# What a Flavodoxin-like Domain Asks of a Nanobody

## The starting interface

The target was a flavodoxin-like domain-containing protein from bacteria; domains of this family typically bind a flavin cofactor. The binder was a nanobody, a single antibody domain that reads its target mainly through three loops, CDR1, CDR2 and CDR3. Both chains are numbered sequentially from the first residue shown.

Target sequence: MNKVNIVYYTFTGNTLRMVKAFEKGLQEAGVPFKSYSVVELKNDDEAFDCEILALASPANQTEAIEKEYFQPFMKRNAERFKDKKIYLFGTFGWGTGLYMSHWIKEVEELGAKIVELPMACKGSPNSETKEKLQEIAKKIATM

Starting nanobody: QVQLVESGGGLVQPGRSLRLSCAASGYNFAILDYAWYRQAPGKQRELVASIDPYGSTNYADSVKGRFTISRDNGKNTVYLQMNSLKPEDTAVYYCNVWKGRYWGQGTQVTVSS

Predicted starting complex, target first:
């Protein structure tokens, strides 16, 4: 059983809805977890005190993760991602979710280990997307 | 359920062409790299070609100018056009997504007189 923490940013609430679905999966698996809003996070050490760190960011337009809080969080913690097991998810408004392609390459260049296929959802998550996130969370919790 | 299904392999004479297809399902593969690998008898599996979400391609030196990788994200399909085939191209060809994480079952290509 893996301790899982979540760091997220949400602008319209769509990413938070994804976070809530992911948390439901962790709760069903019976694993400890804690969620941190990157906007309110005071001590990064607490967020990294986990076996698997889930990261949830909406797109900043089409090509990047959220720029005001999440990009700086990634940058100041760059060395912590080496060999860190992570999961990536989030929402986008435009295009095909290519911001997630860029984020995947970024974290791999930092040496992170992505544990499952990332989830990039256009707009608000529907029931199928929420169910997939719950399934992914349970798989991550027990791997 | 992620599934990758290759098709289009076969027996052909040197100098001929084949087109391989890999149909992917169970995920939005528009955001991931596709690749073709091959494995000849007694050899290690080797990268043949890759294509990223932006359409940027990479090729093994042994196939440059003869093989073309392409993708159709609307159909979740990647293709390998293989022209001017040589006996050295004989191998099982595998579709791959996610840097070796998801593999098809492979399709045999045999180039022989």
């Amino acid at each position: 059983m893996n301790k899982v923490n979540i760091v997220y940013y949400t602008f319209t609430g769509n990413t938070l809805r994804m976070v809530k679905a992911f948390e439901k999966g962790l709760q069903e698996a019976g694993v400890p977890f804690k969620s941190y809003s990157v906007v309110e996070l005071k001590n990064d050490d607490e967020a990294f005190d986990c076996e698997i760190l889930a990261l949830a960011s909406p797109a900043n337009q089409t090509e990047a993760i959220e720029k005001e809080y999440f990009q700086p969080f990634m940058k100041r913690n760059a060395e912590r991602f080496k060999d860190k097991k992570i999961y990536l998810f989030g929402t986008f408004g435009w295009g095909t979710g290519l911001y997630m392609s860029h984020w995947i390459k970024e974290v791999e260049e930092l040496g992170a280990k992505i544990v499952e296929l990332p989830m990039a959802c256009k707009g608000s998550p529907n029931s199928e997307t929420k169910e997939k996130l719950q399934e992914i969370a349970k798989k991550i919790a027990t791997m | 359920q992620v599934q990758l299904v290759e098709s289009g392999g076969g027996l052909v004479q040197p100098g001929r062409s084949l087109r391989l297809s890999c149909a992917a399902s169970g995920y939005n593969f528009a955001i991931l790299d596709y690749a073709w690998y091959r494995q000849a008898p007694g050899k290690q599996r080797e990268l043949v070609a890759s294509i990223d979400p932006y359409g940027s391609t990479n090729y093994a030196d042994s196939v440059k100018g003869r093989f073309t990788i392409s993708r159709d994200n609307g159909k979740n399909t990647v293709y390998l056009q293989m022209n001017s085939l040589k006996p050295e191209d004989t191998a099982v060809y595998y579709c791959n997504v996610w840097k070796g994480r998801y593999w098809g079952q492979g399709t045999q290509v045999t180039v022989s007189s």

Every structure and binding effect described here is a computed estimate, and only experiments could confirm it.

In the modelled complex, CDR1 lay along two stretches of the target. The binder's Ile31 packed on the target's Gly97 and Met100, and its backbone hydrogen-bonded to Ser101. The binder's Tyr27 packed on Leu117 and Pro118, and its side chain hydrogen-bonded to the backbone of Pro118. From CDR2, Pro53 rested on Ser101 and Tyr54 on Leu98. From CDR3, Trp98 covered Ile114, Leu117 and Pro118, Tyr102 also touched Leu117, and Lys99 formed a salt bridge with the target's Glu108. The surface was therefore largely greasy, with charged residues around it. This design was the first current lead.

## CDR1 against the Gly97–Ser101 stretch

The first variant, Asn28Leu/Ile31Lys, changed two CDR1 positions. It was predicted to bind far more weakly, so the current lead stood. Asn28 had made only a glancing contact with the target's Thr96, while Ile31 sat against Gly97 and Met100. With both swaps in place, the model no longer settled on a dependable arrangement, so the new contacts cannot be read. A plausible reason is that lysine put a charge where a greasy side chain had been, though the pair does not separate the two effects.

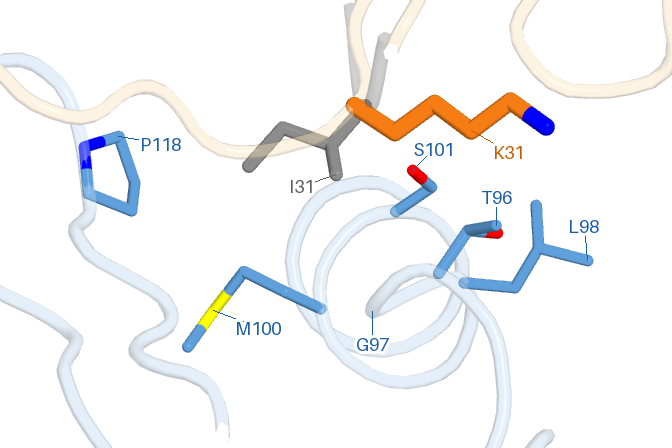
Close-up of Ile31Lys near the target's Gly97, Met100 and Ser101, with the old side chain gray, the new one orange and the target's residues blue. These views use one predicted model apiece and draw its polar contacts as dashes; the text counts only contacts that most of the models share.

The next variant, Ile31Gln/Arg101Ser, joined a CDR1 swap to one in CDR3. It ranked far lower than the current lead, which was kept. Ile31 had the same packing to lose as before, and Arg101 had only brushed the target's Ile114 and Val115. Again the modelled complex gave no trustworthy placement. Glutamine is uncharged but polar, so it too probably suited the surface around Met100 poorly; the share owed to Arg101Ser remains unknown.

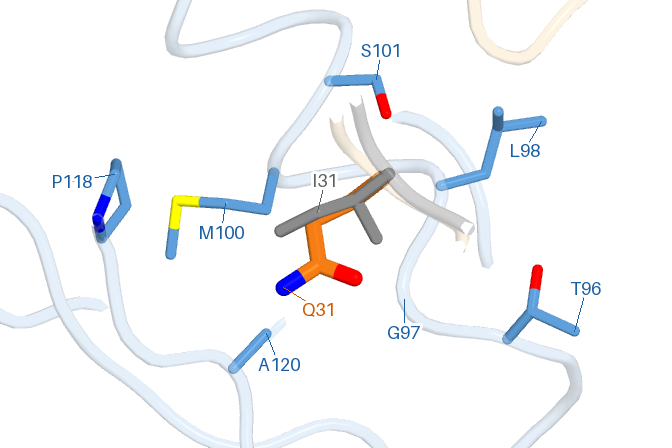
Close-up of Ile31Gln near the target's Gly97, Met100 and Ser101.

## The greasy patch around Leu117

Leu32Phe was a single swap in CDR1. It was predicted to boost binding, and it became the current lead. Leu32 had merely grazed the target's Ile104 and Leu117, whereas Phe32 packed on both and on Pro118. Nearby, the binder's Val2 now packed on Leu117, Ala30 packed on Thr96, and the Asn28 side chain hydrogen-bonded to the backbone of Ala120. Tyr27 gave up its packing and hydrogen bond at Pro118. The larger aromatic ring probably covered the greasy patch better than leucine had.

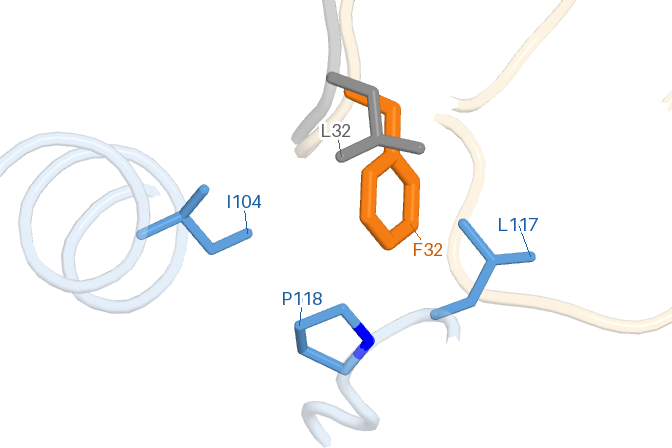
Close-up of Leu32Phe near the target's Ile104, Leu117 and Pro118.

Tyr54Phe/Trp98Phe then altered one aromatic residue in CDR2 and one in CDR3. The variant was expected to enhance affinity, and both swaps were carried forward into a new current lead. Tyr54 had packed on the target's Leu98 and His102 and hydrogen-bonded to His102; Phe54 lost that bond but packed on Leu98, Ser101, His102 and Lys105. Phe98 kept Ile114, Glu116, Leu117 and Pro118 while losing Ile104, and the binder's Tyr102 gained packing on Glu116. Phenylalanine probably worked at both sites because it kept an aromatic ring there, but the gain cannot be divided between the two.

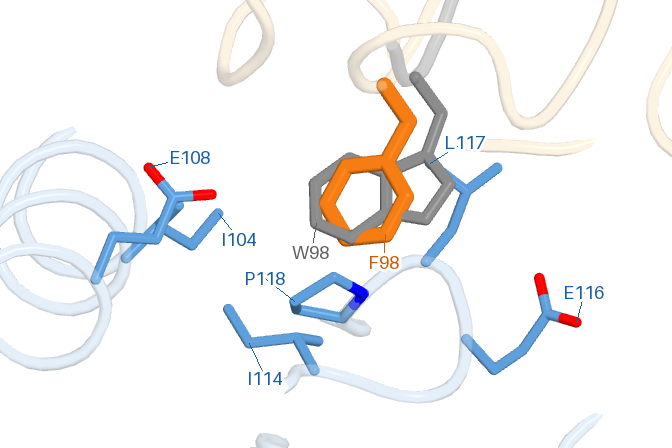
Close-up of Trp98Phe near the target's Ile114, Glu116, Leu117 and Pro118.

## The CDR1 edge and its outlying neighbors

Tyr27Met/Asn28Trp replaced two neighboring CDR1 residues. Its predicted affinity was about level with that of the current lead, which was retained. Tyr27 had packed on the target's Leu117, and Met27 only skimmed it. The Asn28 side chain had hydrogen-bonded to the backbones of Thr96 and Ala120; Trp28 kept the first bond, lost the second and packed on Phe92. The new aromatic packing may have offset what was lost, but the pair alone could not show it.

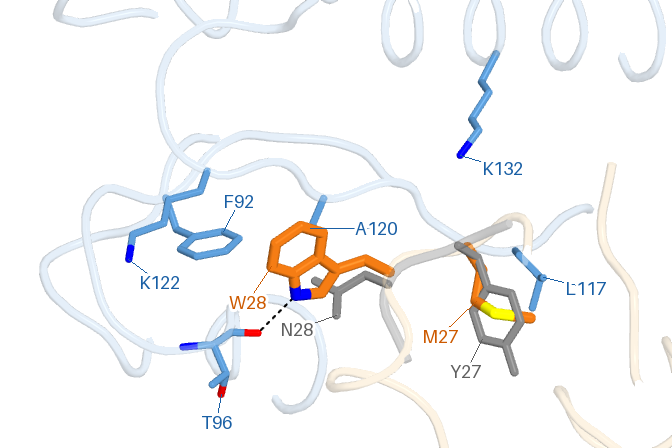
Close-up of Tyr27Met and Asn28Trp near the target's Phe92, Thr96, Leu117 and Ala120.

Tyr27Met was next made by itself. This variant was predicted to bind about as tightly as the current lead, and the swap was not adopted. Packing on the target's Leu117 again thinned to a light touch. Since that loss brought no clear penalty, Tyr27 probably contributed little once Phe32 covered the same leucine.

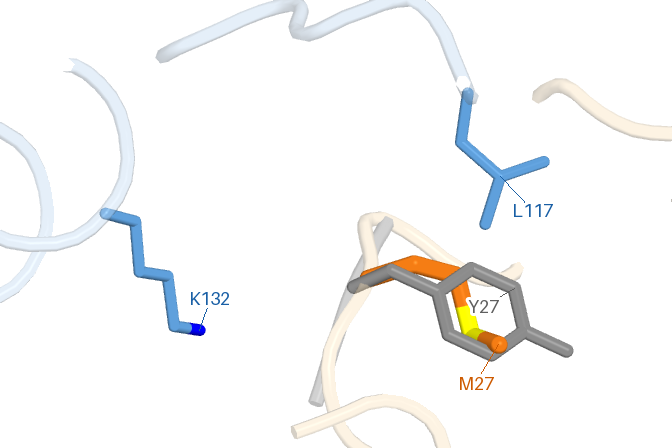
Close-up of Tyr27Met near the target's Leu117 and Lys132.

Asn28Trp was likewise made alone. It was predicted to diminish binding, leaving the current lead in place. Trp28 packed on the target's Phe92 and Thr96 and kept its hydrogen bond to the backbone of Thr96, but the bond to Ala120 was gone, and the binder's Tyr102 no longer packed on Glu116. The added bulk probably did not repay the lost polar contact. Why the same tryptophan came out level beside Met27 is not explained by the contacts.

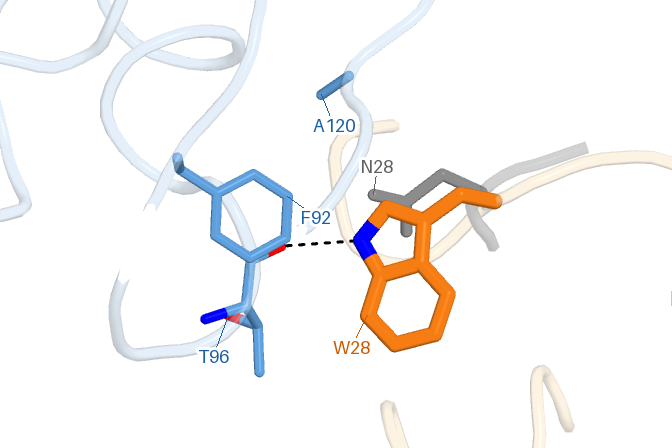
Close-up of Asn28Trp near the target's Phe92, Thr96 and Ala120.

Asn58Lys placed a positive charge in CDR2. The variant ranked about even with the current lead, which did not change. Neither Asn58 nor Lys58 held a steady contact with the target. The position probably lay too far out for its side chain to matter much.

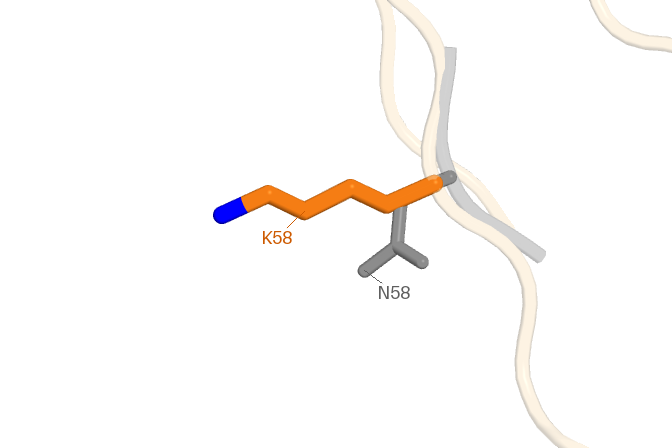
Close-up of Asn58Lys, with no target residue close enough to be drawn.

Tyr27Met/Tyr102Gln changed a tyrosine in CDR1 and another in CDR3. Predicted binding was essentially unchanged, and the current lead was kept. Tyr102 had hydrogen-bonded to the target's Glu116 and Lys139 and packed on Glu116 and Leu117; neither Met27 nor Gln102 held a steady contact. Elsewhere, Phe98 gained Ile104 but lost Glu116, Arg101 packed on Val115 and Leu117, and Phe54 came away from Lys105. The new packing by Phe98 and Arg101 may have made up for the missing tyrosines.

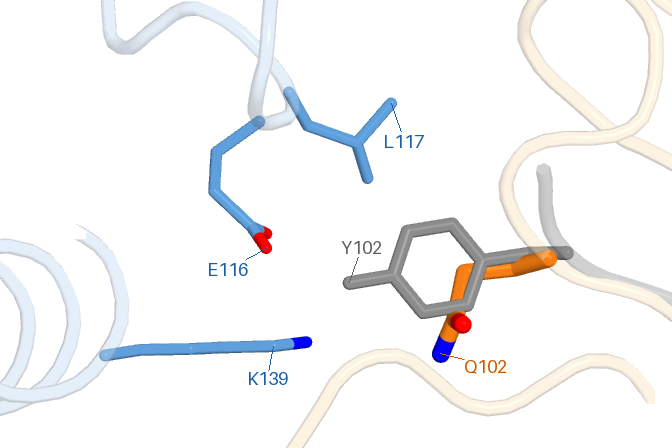
Close-up of Tyr102Gln near the target's Glu116, Leu117 and Lys139.

Asn28Trp/Asn58Lys paired a CDR1 swap with one in CDR2. It was expected to reduce affinity, so the current lead was unchanged. Trp28 packed on the target's Phe92 and Thr96 and lost the bond to Ala120, exactly as it had alone, and Lys58 again reached nothing. As Asn58Lys by itself had made no difference, the loss most likely came from Trp28.

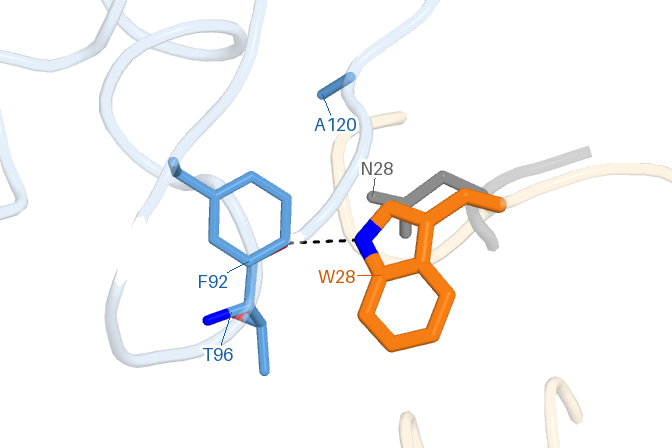
Close-up of Asn28Trp, from the variant that also carried Asn58Lys, near the target's Phe92, Thr96 and Ala120.

Asn28Trp/Tyr102Gln set the same tryptophan beside a CDR3 swap. The variant was predicted to bind more weakly than the current lead, which held its place. Trp28 made its usual contacts, while Gln102 kept packing on the target's Leu117 but lost the hydrogen bonds to Glu116 and Lys139. Phe98 and Arg101 picked up Ile104 and Leu117 respectively, while Phe54 lost Lys105 and Phe98 lost Glu116. Trp28 had been unfavorable alone, so it probably accounts for at least part of the drop; any cost of Gln102 is unresolved.

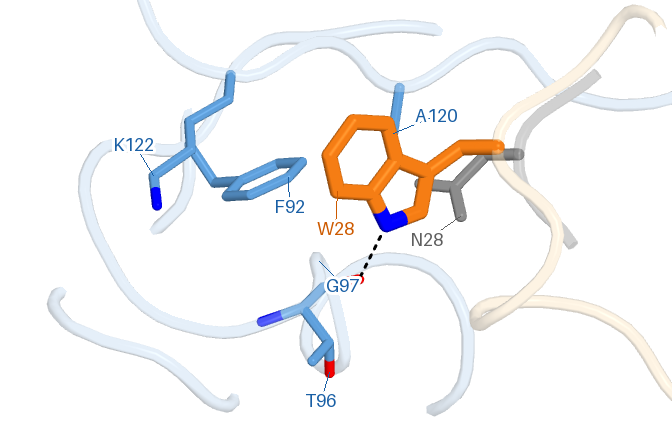
Close-up of Asn28Trp, from the variant that also carried Tyr102Gln, near the target's Phe92, Thr96 and Ala120.

## CDR2 beside Ser101

Pro53Leu was a single swap in CDR2. It was expected to hurt binding badly, and the current lead stayed. Leu53 still packed on the target's Ser101, as Pro53 had. The differences lay nearby: Phe54 lost Ser101 and Lys105, and Tyr102 lost its packing on Glu116. Leucine is more flexible than proline, which may have disturbed the neighboring Phe54, though these modest changes hardly account for so large a fall.

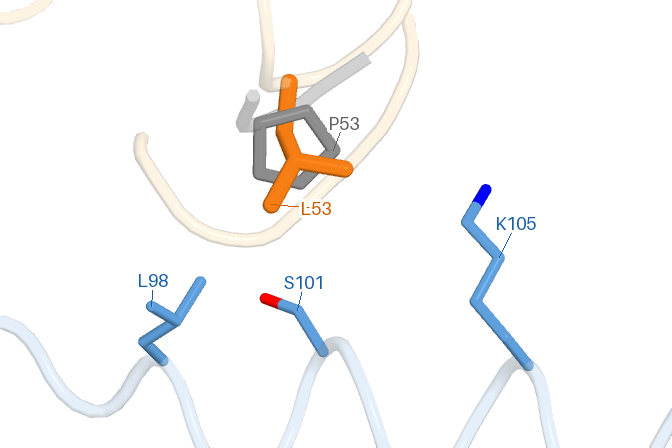
Close-up of Pro53Leu near the target's Leu98, Ser101 and Lys105.

## Acidic side chains in CDR1 and CDR3

Asn28Asp/Tyr102Glu introduced two acidic residues. This variant ranked lower than the current lead, which was not replaced. Asp28 kept only a faint contact with the target's Ala120, and Glu102 kept little more with Leu117, so the hydrogen bonds of both original residues were lost. Phe98 traded Glu116 for Ile104, and Arg101 packed on Leu117. Placing Glu102 near the target's own Glu116 probably brought like charges together, but the two swaps were not tested apart.

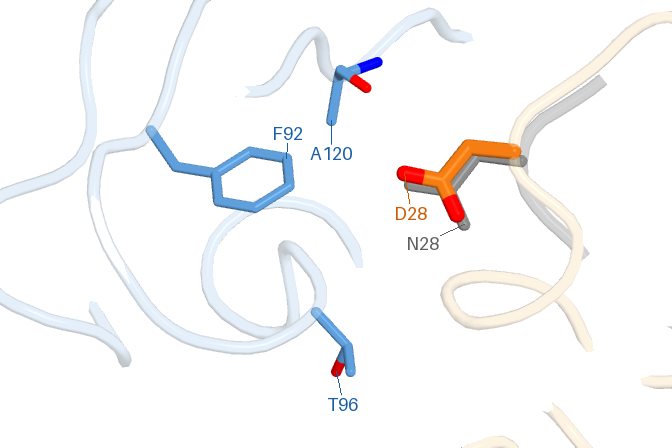
Close-up of Asn28Asp near the target's Phe92, Thr96 and Ala120.

Phe32Glu/Asp33Glu also worked with acidic side chains, this time at adjacent CDR1 positions. It was predicted to weaken binding, and the current lead remained. Phe32 had packed on the target's Ile104, Leu117 and Pro118; Glu32 kept only Leu117. Asp33 had grazed Lys105, and Glu33 held nothing steady. Phe54 also lost Lys105, while Phe98 exchanged Pro118 for Val115. A charged side chain probably suited the greasy patch less well than an aromatic ring, though Asp33Glu may have contributed.

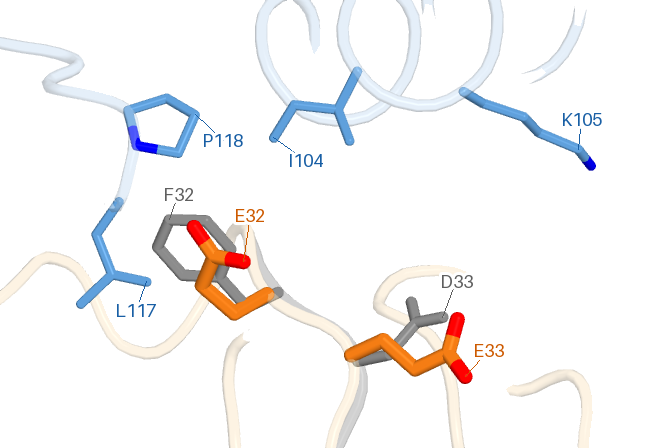
Close-up of Phe32Glu and Asp33Glu near the target's Ile104, Lys105, Leu117 and Pro118.

## CDR2 over Leu98 and Lys105

Asp52Trp replaced a small acidic residue in CDR2 with a large aromatic one. It ranked far lower, and the current lead was kept. Both Asp52 and Trp52 made only slight contact with the target's Lys105, and the one other recorded change was that Phe54 lost its packing there. Losing a negative charge near a lysine may have hurt, but the contacts do not explain the size of the effect.

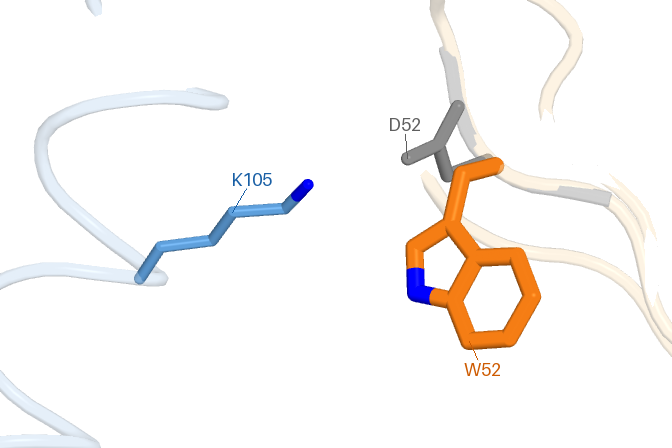
Close-up of Asp52Trp near the target's Lys105.

Asn28Thr/Phe54Thr put threonine into both CDR1 and CDR2. The variant was predicted to bind far more weakly, and the current lead was left as it was. Thr28 kept the hydrogen bond to the backbone of the target's Ala120 but lost the one to Thr96. Phe54 had packed on Leu98, Ser101, His102 and Lys105, whereas Thr54 barely reached Leu98; Phe98 also lost Glu116. Threonine was probably too small to replace the ring at position 54, although Thr28 may share the blame.

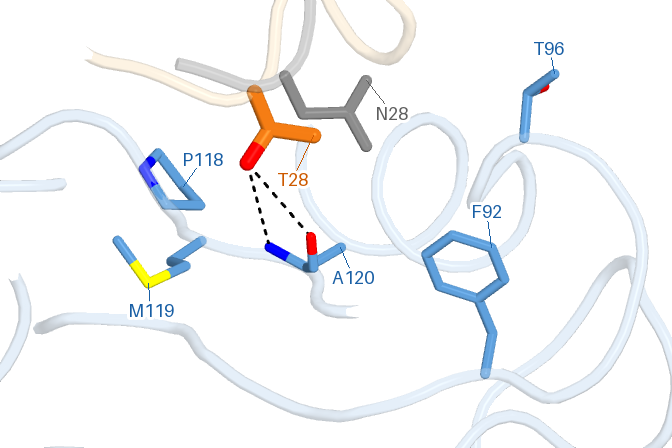
Close-up of Asn28Thr near the target's Thr96 and Ala120.

## The final complex

The best design was the one carrying Leu32Phe/Tyr54Phe/Trp98Phe, predicted to bind far more tightly than the starting nanobody. Its modelled interface earned moderate confidence. Alongside the contacts already described, the backbone of the binder's Gly26 hydrogen-bonded to the target's Lys132, and Arg101 formed a salt bridge with Glu116 while lying close to the like-charged Lys139.

Final nanobody: QVQLVESGGGLVQPGRSLRLSCAASGYNFAIFDYAWYRQAPGKQRELVASIDPFGSTNYADSVKGRFTISRDNGKNTVYLQMNSLKPEDTAVYYCNVFKGRYWGQGTQVTVSS

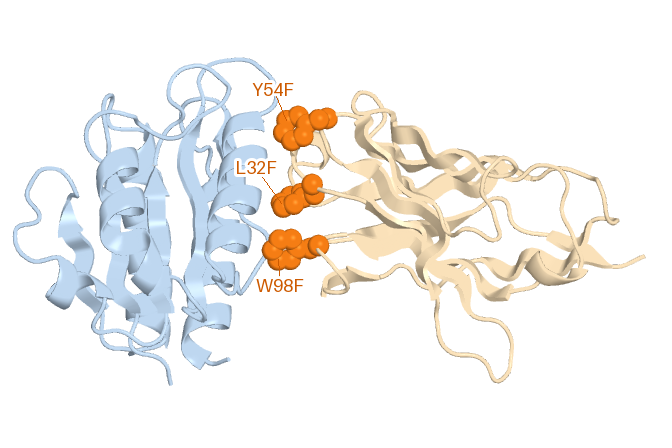
The whole final complex, with the target pale blue, the binder pale orange and the side chains that differ from the start shown as orange spheres.

## What this target wants from a binder

The predictions favor aromatic side chains at three binder positions. Phe32 and Phe98 cover the greasy patch around the target's Leu117 and Pro118, and Phe54 covers Leu98 and His102. Phe32 has the clearest support, having been tested alone; the benefits of Phe54 and Phe98 arrived together. Glutamate at 32 and threonine at 54 both fared worse, each in a pair.

Ile31 is best left greasy, since lysine and glutamine both coincided with a collapse in predicted binding, again in pairs. Pro53 and Asp52 look worth keeping, because a single swap at either was very costly. At position 28, asparagine's small polar side chain remains the safest choice: tryptophan was unfavorable alone, though not beside Met27, and aspartate and threonine appeared only in losing pairs.

Tyr27 and Asn58 tolerated the single swaps tried. Tyr102 is less certain, since glutamine was neutral beside Met27, while glutamate near the target's Glu116 accompanied a loss. The salt bridge from Lys99 to Glu108 was never tested, so keeping it is only a sensible default. Overall, the predictions favor broad aromatic cover over the greasy patches and advise against placing charge there.